The target is an N-acetyltransferase domain-containing protein, and the sequence used here may be only one domain of it. Enzymes of this broad family typically transfer an acetyl group from acetyl-coenzyme A to a substrate. The binder is a 77-residue minibinder with three helices and a long C-terminal loop. No binder described here was made or assayed; structures and binding effects alike are computed predictions.

Target sequence: MPWEPEADMSDMRIAKLGPGDLSAFKAIRLESLRLAPTAFANTEADWSGLTDDEWISRMTHPVFAAFLGQDPVGIMGLLPQRGERRSHRATLIMVYLRQDLRGTGAADALLRAVMDFATATGRRQIELAVNYHNTAAIRFYLRHGFVQTGRIPAALIDAGQEVDELLMVKRLS

Starting binder sequence: MNYELVDTNDIKVLREFIAELIEELERRGVYPDPAKEYKEYLANPDATLEELRILAKMVITHLLIDDGLRKDPSDDY

Modelled complex:
């Protein structure tokens, strides 16, 4: 009995979000906070109450999304460090991919787009924090050349429990 | 600076307003990559009124942050 996959990854596109993408940004960011709450310091309630101007303000830093058709299915943001002495650094934020798309290459394509943009805009290093228990994400970052540089004990409170975060860094050049 | 022109329904006036905002952002020299990107967005002749309003608000956000009148959202993620 043949099984046909739901999505053909040849239809997936990665795009940096722009002025026409406000609705897509809201949709995928709120989805990520609802379905993967342990990955983020903010809650869905923190973001669902934002005005459009506040959402637009958060789009002034680079945000990349994966789309199947018009449907945003994954997101990664890049937060450039401010200040002359830190200008070569950026932080990877808002990392999320729908669970049924994991293992399809979509996260790889998103991260490559982010890293290419970071390099093109003068960044030489990308940094992140990841929930210590998220072993799949940690393996993903290790595959892409990130290395662990530290651990913050009790970095988050999740359902009344303290959760550590792992700090990871990749040198781009 | 008075940013009320962002609410205009005249696409030509709005495009001219955005161009002036981007020129000011370029003059300040503190956001060269965003300013370049915003110019590329403005160059799209098919941008809708809604897209142009959002673009204007993005440029205004950078200007207000540089003036110290709005907090950089970098702390909100």
């Amino acid at each position: 009995m043949p099984w046909e996959p739901e999505a053909d990854m040849s239809d997936m596109r990665i795009a940096k979000l722009g002025p026409g993408d406000l609705s897509a940004f809201k949709a995928i960011r709120l989805e990520s906070l609802r379905l993967a709450p342990t990955a983020f310091a903010n809650t869905e309630a923190d973001w669902s109450g934002l005005t459009d101007d506040e959402w637009i303000s958060r789009m002034t830093h680079p945000v990349f999304a994966a789309f199947l058709g018009q449907d945003p299915v994954g997101i990664m943001g890049l937060l450039p460090q401010r200040g002359e002495r830190r200008s070569h650094r950026a932080t990877l934020i808002m990392v999320y991919l729908r669970q049924d798309l994991r293992g399809t290459g979509a996260a790889d394509a998103l991260l490559r787009a982010v890293m290419d943009f970071a390099t093109a805009t003068g960044r030489r290093q990308i940094e992140l924090a990841v929930n210590y228990h998220n072993t799949a994400a940690i393996r993903f970052y290790l595959r892409h050349g990130f290395v662990q540089t530290g651990r913050i004990p009790a970095a988050l409170i999740d359902a009344g429990q303290e959760v550590d975060e792992l700090l990871m860094v990749k040198r781009l050049s | 600076m008075n940013y009320e022109l962002v609410d205009t329904n005249d696409i030509k006036v709005l495009r001219e307003f955005i161009a002036e905002l981007i020129e000011e952002l370029e003059r300040r020299g503190v956001y060269p990559d965003p300013a370049k990107e915003y110019k590329e967005y403005l160059a799209n002749p098919d941008a809708t009124l809604e897209e142009l309003r959002i673009l204007a608000k993005m440029v205004i956000t950078h200007l207000l942050i540089d003036d110290g009148l709005r907090k950089d959202p970098s702390d909100d993620y």

The site on the target joined several surfaces. One part was the loop Leu17 to Gly20, with Lys16 beside it and Leu22 close by. A second was the helical stretch carrying Trp47, Asp53 and Ile56 to Thr60. A third combined His61, Leu79, Pro80, Arg82, Ile93 and Met94, with Ser87, Thr121 and Arg123 at the margin. In the starting model, binder helices 2 and 3 covered the first part and much of the second, while the C-terminal loop reached Trp47, Arg58 and the third. This starting design was the first template.

The first mutant combined four edits: Asp33 to Glu, Glu37 to Asp, Glu51 to Gly and Asp76 to Gly. Predicted binding was much weaker, and the template was kept. In the C-terminal loop, Asp76 had packed against the target's Arg58 and formed a salt bridge with it; Gly76 made no steady contact. In helix 3, Gly51 lost the packing of Glu51 on target Gly20. Glu33 gained a salt bridge with target Arg123, and Asp37 kept the one with Lys16. Loss of the charged side chain at 76 probably contributed, though the four effects cannot be separated.

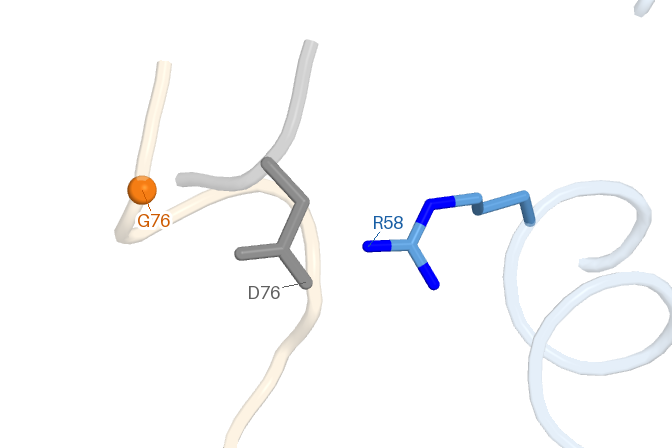
Close-up of the Asp76 to Gly edit, with the old side chain in gray, the new residue in orange and target Arg58 in blue. Dashes in these pictures mark polar contacts in a single prediction; the text counts only contacts that most of the models share.

The next mutant carried Leu55 to Lys, Asp76 to Glu and Tyr77 to Leu. It was predicted to impair binding severely, so the template did not change. Leu55, in helix 3, had packed on target Pro19, and Tyr77, near the C-terminus, had covered Trp47, Arg58, His61, Leu79, Ile93 and Met94. The mutant's modelled pose was too uncertain to assign new contacts. Leucine lacks the aromatic ring that had filled this mostly apolar pocket, which may have hurt, but lysine at 55 is an equally open suspect.

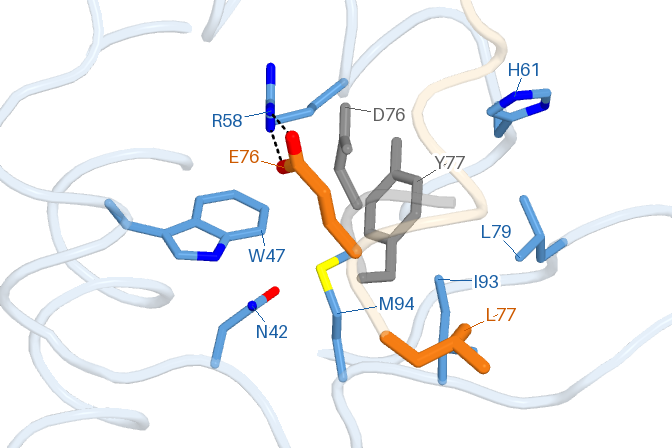
Close-up of the Tyr77 to Leu and Asp76 to Glu edits, with target Asn42, Trp47, Arg58, His61, Leu79, Ile93 and Met94.

Ile54 to Val, Asp72 to Ala and Tyr77 to Phe were then combined. This mutant was predicted to bind more weakly and was set aside. Val54, on helix 3, still packed on the target's Pro19 and Ile56 but no longer on Leu22. Ala72, in the loop, kept only packing on Arg82, where Asp72 had formed a salt bridge with Arg82 and a hydrogen bond to His61. Phe77 had shifted, keeping Ile93 but losing most of its former neighbors. The uncharged alanine could not replace the salt bridge, a likely part of the loss.

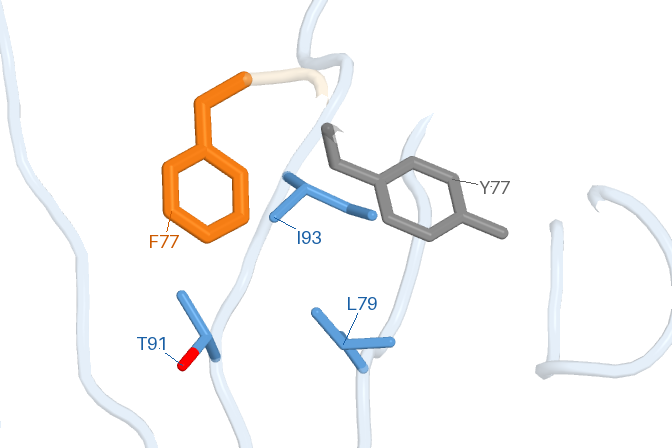
Close-up of the Tyr77 to Phe edit, with the old binder laid onto the new pose and target Leu79, Thr91 and Ile93 shown.

Another mutant brought together Tyr41 to Asn, Arg70 to Tyr and Tyr77 to Phe. It was predicted to destabilize the complex, and the template stood. Tyr41, in helix 2, had packed on target Gly18 and Pro19; Asn41 touched only Pro19. Tyr70 gained packing on target Ser57, while Phe77 held Trp47, Arg58, Ile93 and Met94 but lost His61 and Leu79. Asparagine's smaller, polar side chain offers less surface to the glycine-proline loop, which may explain some of the deficit.

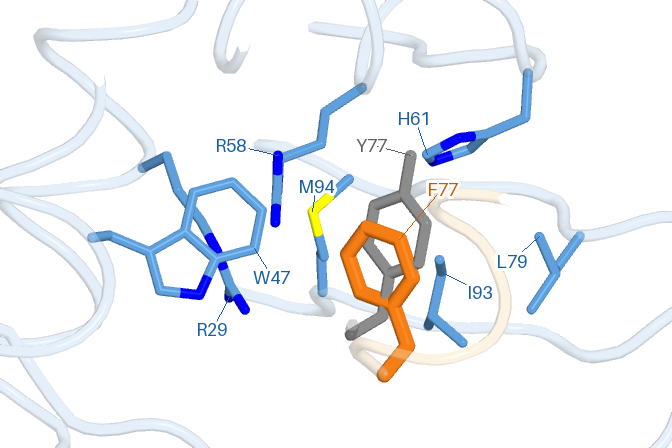
Close-up of the Tyr77 to Phe edit, with target Arg29, Trp47, Arg58, His61, Leu79, Ile93 and Met94.

With Asp33 to His, Thr61 to Asn and Asp72 to Ser in one mutant, the combination was predicted to be strongly damaging. The template remained in place. His33 still packed on target Thr121. On helix 3, Asn61 gained a hydrogen bond to the target's Thr60 but lost packing on Ser57, and neighboring Met58 lost Met59 and Thr60. Ser72 packed on His61 without the former bond to Arg82. Serine has no charge with which to pair with that arginine, a plausible contributor.

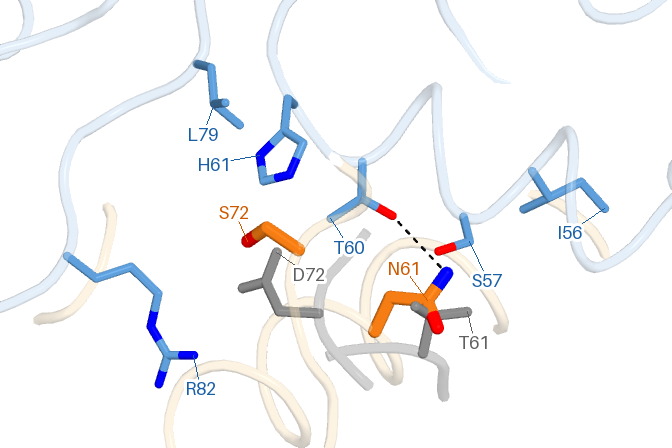
Close-up of the Thr61 to Asn and Asp72 to Ser edits, with target Ile56, Ser57, Thr60, His61, Leu79 and Arg82.

Glu51 to Leu, Lys57 to Arg and Tyr77 to Phe formed the next set. Predicted binding was weaker, and none of the edits was adopted. Leu51 moved its packing from target Gly20 to Pro19. Arg57 preserved both the salt bridge with Asp53 and packing on Ile56, as expected of another positively charged side chain. Phe77 kept most of the apolar pocket and its backbone gained a hydrogen bond to Asn42. With so much retained, the contacts do not clearly account for the drop.

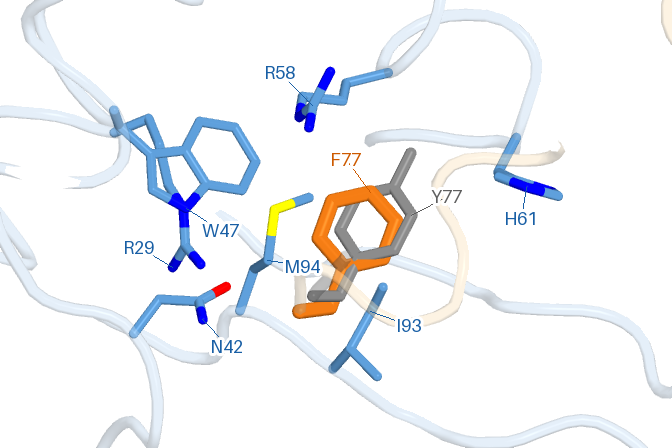
Close-up of the Tyr77 to Phe edit, with target Arg29, Asn42, Trp47, Arg58, His61, Ile93 and Met94.

The following mutant held Glu37 to Phe, Leu55 to Phe, Lys57 to Met and Asp76 to Glu. It was predicted to bind far more weakly, leaving the template as before. Glu37, in helix 2, had formed a salt bridge with the target's Lys16, and Lys57 had formed another with Asp53. Phenylalanine and methionine carry no charge, so neither could keep its ionic partner, which may have weakened the complex. The model gave no trustworthy new pose, and the share of each edit is unknown.

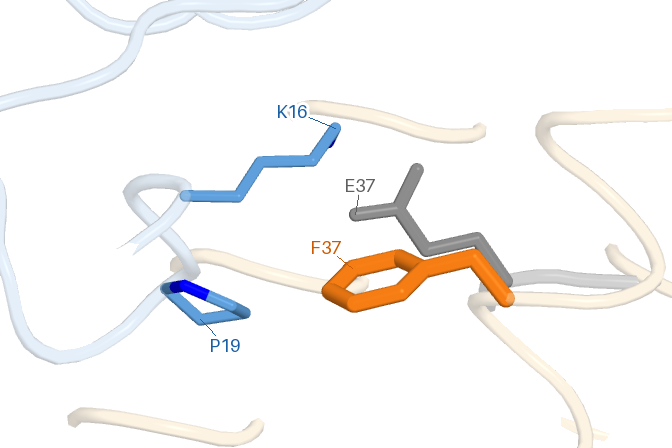
Close-up of the Glu37 to Phe edit, with the variant laid onto the earlier design's pose and target Lys16 and Pro19 shown.

Lys12 to Glu, Leu42 to Ala, Ser74 to Ala and Asp76 to Phe were introduced together. Predicted binding was stronger, and this mutant became the new template with all four edits carried forward. Positions 12 and 42, in helices 1 and 2, had no steady target contact before or after. Ala74 kept packing on target Leu79 without serine's hydrogen bond to Arg82. Phe76 exchanged a salt bridge with Arg58 for packing alone. Elsewhere, Tyr31 gained hydrogen bonds to the backbone of Ser87 and to Arg123. An aromatic ring can pack well on an arginine side chain, which may be why losing the charge at 76 was affordable here.

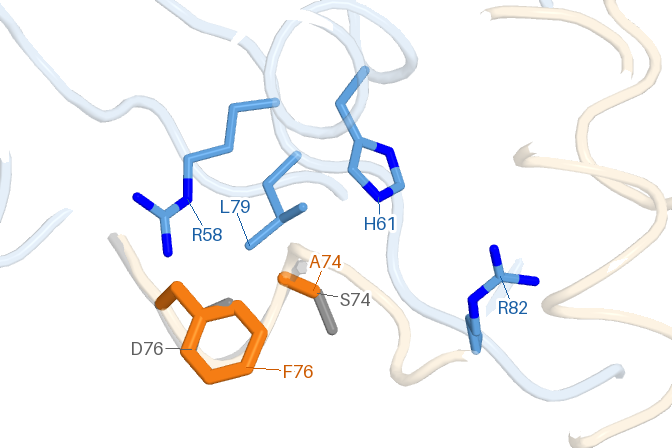
Close-up of the Asp76 to Phe and Ser74 to Ala edits, with target Arg58, His61, Leu79 and Arg82.

On this template, one mutant combined Tyr31 to Phe, Leu55 to Ile, Asp72 to Gly and Ala74 to Met. The set was predicted to impair binding and was not retained. Phe31, in the loop before helix 2, packed on target Arg82 but lost its links to Ser87 and Arg123. Ile55 and Met74 kept their contacts with Pro19 and Leu79, while Gly72 lost both His61 and Arg82. Phenylalanine lacks tyrosine's hydroxyl and glycine lacks a charged side chain, so lost polar contacts probably mattered.

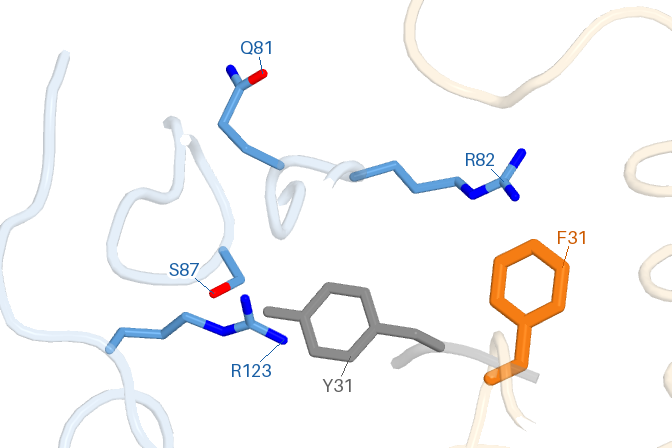
Close-up of the Tyr31 to Phe edit, with target Gln81, Arg82, Ser87 and Arg123.

Tyr41 to His, Glu51 to Pro and Met58 to Gly were tested next, and the mutant was predicted to be severely destabilized as a complex. The template was unchanged. Tyr41 had packed on target Gly18 and Pro19 and hydrogen-bonded to the backbone of Leu17; Met58 had packed on Pro19, Met59 and Thr60. No dependable pose emerged for the mutant. Proline and glycine both tend to disrupt helices, and both were placed in helix 3, so a disturbed binder fold is a reasonable suspicion.

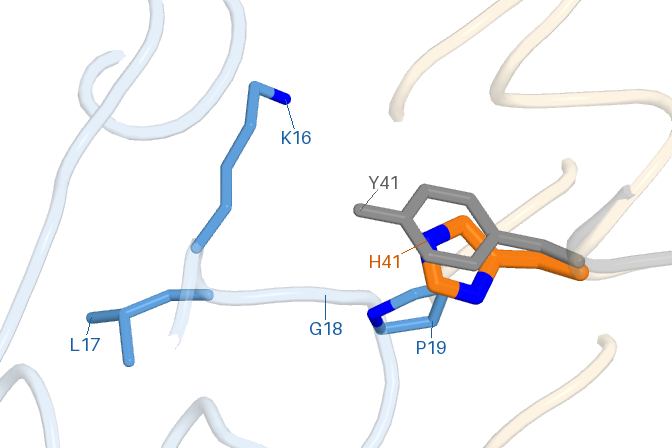
Close-up of the Tyr41 to His edit, with target Lys16, Leu17, Gly18 and Pro19.

In another mutant, Tyr31 to Asn, Glu37 to His and Ala74 to His were joined. Predicted binding was much weaker, and the edits were dropped. Asn31 had no steady target contact, losing tyrosine's reach to Arg82, Ser87 and Arg123. His37 packed on the target's Lys16 and Phe117 but no longer formed the salt bridge, while His74 still packed on Leu79. Asparagine is smaller and lacks an aromatic ring, which could explain the empty place at 31.

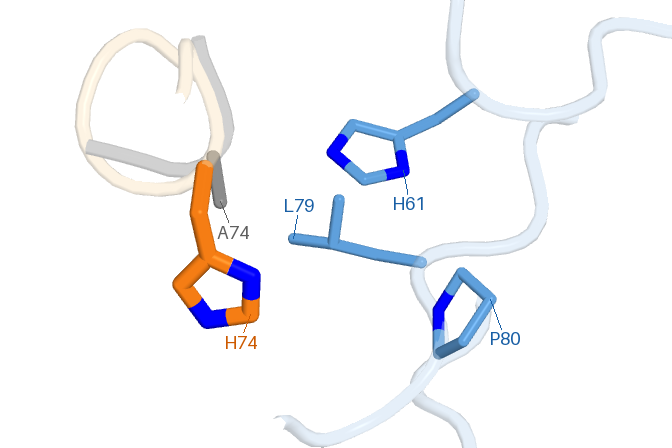
Close-up of the Ala74 to His edit, with target His61, Leu79 and Pro80.

Glu37 to Ser, Phe76 to Leu and Tyr77 to Phe made up a further mutant, predicted to be highly damaging. The template was retained. Ser37 replaced the salt bridge to target Lys16 with a hydrogen bond. Leu76 still packed on Arg58, and Phe77 kept all its packing partners but lost tyrosine's hydrogen bond to the backbone of Arg58. Tyr31 also lost Ser87 and Arg123. Serine cannot supply the negative charge that had faced Lys16, a possible factor among several.

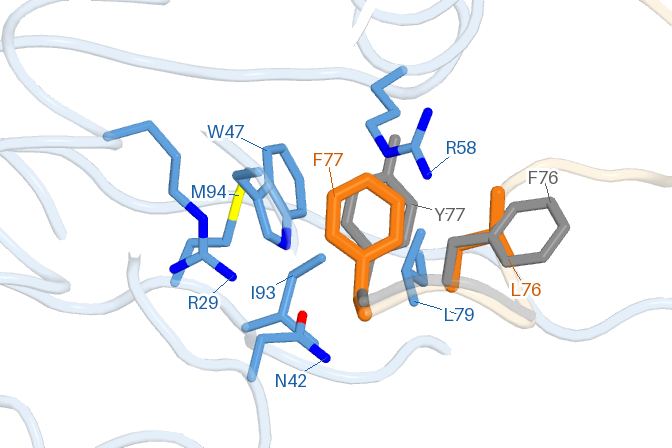
Close-up of the Tyr77 to Phe and Phe76 to Leu edits, with target Arg29, Asn42, Trp47, Arg58, Leu79, Ile93 and Met94.

Pro32 to Leu, His62 to Phe and Tyr77 to Glu were then combined. The mutant was predicted to bind far more weakly, so the template held. Leu32 lost the packing of Pro32 on target Pro80, whereas Phe62 still packed on Thr60. Glu77 gained a salt bridge with Arg29 and kept Leu79 and Ile93, but lost Trp47, Arg58 and Met94. A charged side chain suits a largely apolar pocket poorly, and the new ionic contact apparently did not compensate.

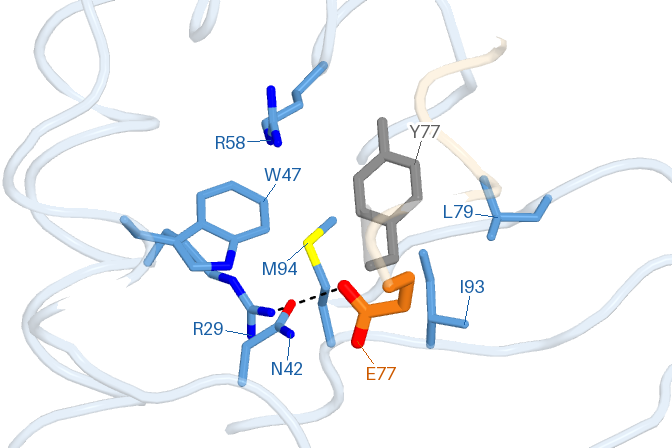
Close-up of the Tyr77 to Glu edit, with target Arg29, Asn42, Trp47, Arg58, Leu79, Ile93 and Met94.

The next set was Glu37 to Phe, Glu51 to Asp, Thr61 to Ser and Pro73 to His. It was predicted to weaken the complex greatly, and nothing was carried forward. Pro73, in the C-terminal loop, had packed on the target's Ser57 and Arg58, and Thr61 on Ser57 and Thr60. New contacts could not be read with confidence. Phe37 again removed the charge that paired with Lys16, a likely but unproven contributor.

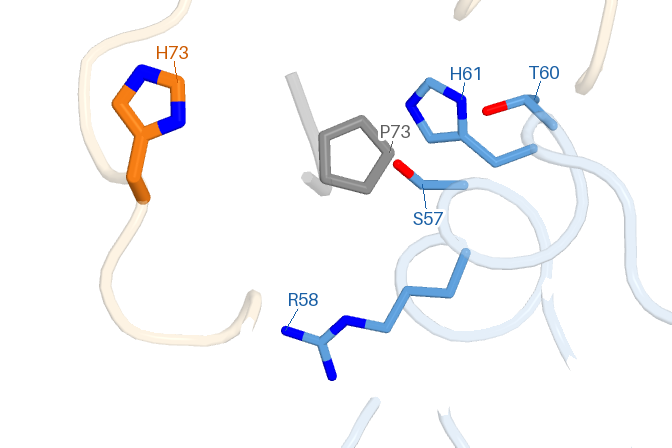
Close-up of the Pro73 to His edit, with the variant laid onto the earlier design's pose and target Ser57, Arg58, Thr60 and His61 shown.

Ile18 to Val, Arg70 to Met and Tyr77 to Phe followed. This combination was predicted to bind more tightly, and all three edits entered the template. Val18, in helix 1, and Met70, in the loop, made no steady target contact, like the residues they replaced. Phe77 kept packing on target Trp47, Arg58, Leu79, Ile93 and Met94 without the hydrogen bond to Arg58's backbone. Tyr31 gained packing on Arg123 and Ala74 on His61, while Tyr41 lost its bond to Leu17. The aromatic ring seems to have sufficed at 77, but the contacts do not show which edit brought the gain.

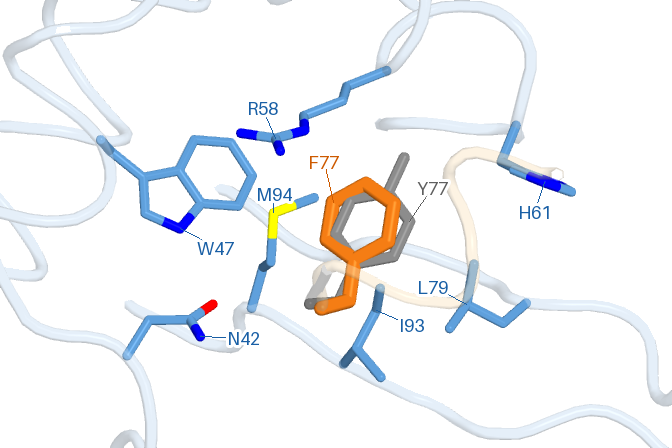
Close-up of the Tyr77 to Phe edit, with target Asn42, Trp47, Arg58, His61, Leu79, Ile93 and Met94.

From the updated template came a mutant with Tyr31 to Trp, Glu37 to Tyr and Phe76 to Glu. Predicted binding was much weaker, and the template was kept. Trp31 packed on the target's Arg123 but lost Ser87 and both hydrogen bonds. Tyr37 moved to Phe117 and Thr121, giving up Lys16, and Glu76 made no steady contact where Phe76 had covered Arg58. The loss of aromatic surface at 76 and of charge at 37 may both have cost binding.

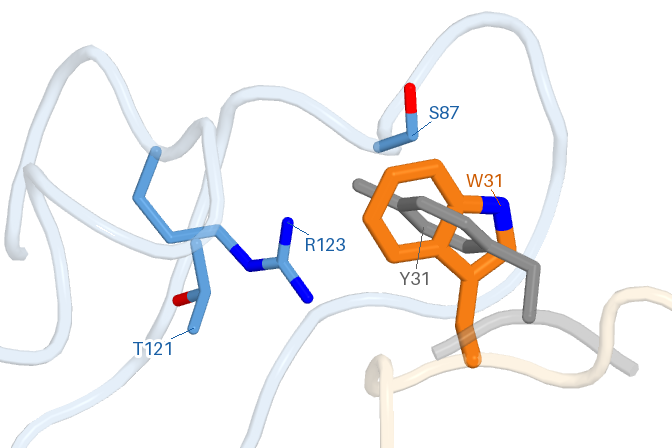
Close-up of the Tyr31 to Trp edit, with target Ser87, Thr121 and Arg123.

Tyr38 to Val, Ile54 to Val, Lys57 to Arg and Pro73 to Ile were also combined. The mutant was predicted to be strongly damaging, with no change to the template. Tyr38, in helix 2, had made only marginal contact with target Thr60, but Ile54 had packed on Pro19, Leu22 and Ile56, and Pro73 on Ser57 and Arg58. The new pose was unreliable, so the contacts cannot explain the result.

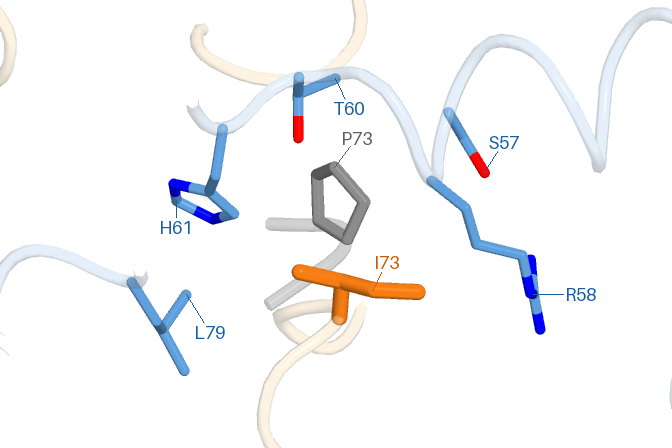
Close-up of the Pro73 to Ile edit, with target Ser57, Arg58, Thr60, His61 and Leu79.

Tyr38 to Phe, Glu51 to Asp and Ala74 to Asp were brought together in one mutant. It was predicted to impair binding severely and was rejected. Phe38 kept its marginal touch on target Thr60, and Asp51 made only slight contact with Pro19 and Gly20. Asp74 lost His61 and Leu79, and Tyr31 lost Arg123. Tyr41 gained hydrogen bonds to Lys16 and the backbone of Leu17, without evident rescue. A charged aspartate is a poor substitute for alanine beside Leu79, which may have contributed.

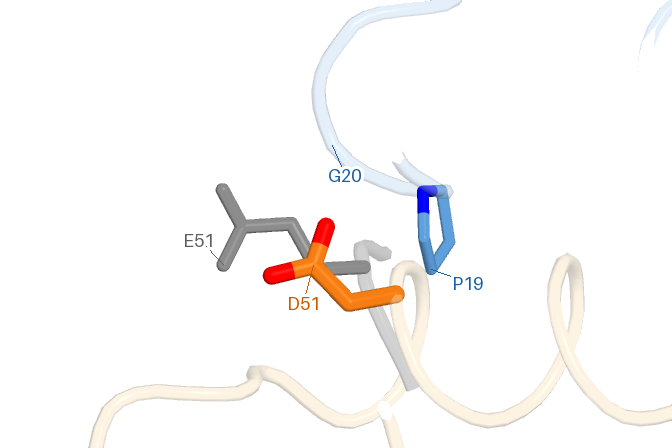
Close-up of the Glu51 to Asp edit, with target Pro19 and Gly20.

The best design overall was therefore the template formed by the Ile18 to Val, Arg70 to Met and Tyr77 to Phe set. It also carried Lys12 to Glu, Leu42 to Ala, Ser74 to Ala and Asp76 to Phe, and was predicted to bind more tightly than the starting design.

Final binder sequence: MNYELVDTNDIEVLREFVAELIEELERRGVYPDPAKEYKEYAANPDATLEELRILAKMVITHLLIDDGLMKDPADFF

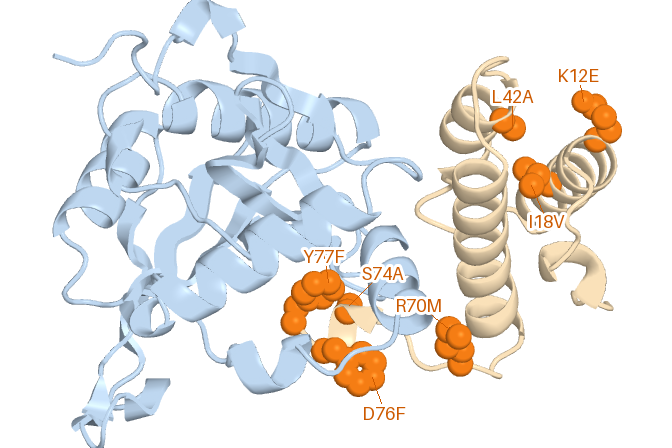
The whole final complex, with the target in pale blue, the binder in pale orange and the side chains that differ from the start as orange spheres.

The predictions favor a binder that matches each part of this site with a different chemistry. At 77, an aromatic side chain suits the pocket of Trp47, Arg58, Leu79, Ile93 and Met94. Phenylalanine appeared in weaker mutants as well as in the best design, so it is workable rather than sufficient; leucine and glutamate appeared only in much weaker ones. At 76, phenylalanine over Arg58 is favored, while glycine, glutamate and leucine all came in poor combinations. Position 74 seems to want something small and uncharged beside Leu79.

Charge is best kept where it has a partner: Glu37 for Lys16, Lys57 for Asp53, and Asp72 for Arg82. Every replacement at these positions came in a weaker mutant, including those that preserved the salt bridge. Tyr31 is favored for combining an aromatic ring with hydrogen bonding near Ser87 and Arg123. Along the Pro19 loop and the neighboring helix, the predictions favor keeping Tyr41, Glu51, Ile54, Leu55, Met58 and Thr61, and avoiding proline or glycine within helix 3. Pro32 and Pro73 are also best left alone. Because edits were always made in groups, these are leanings for each position, not isolated effects.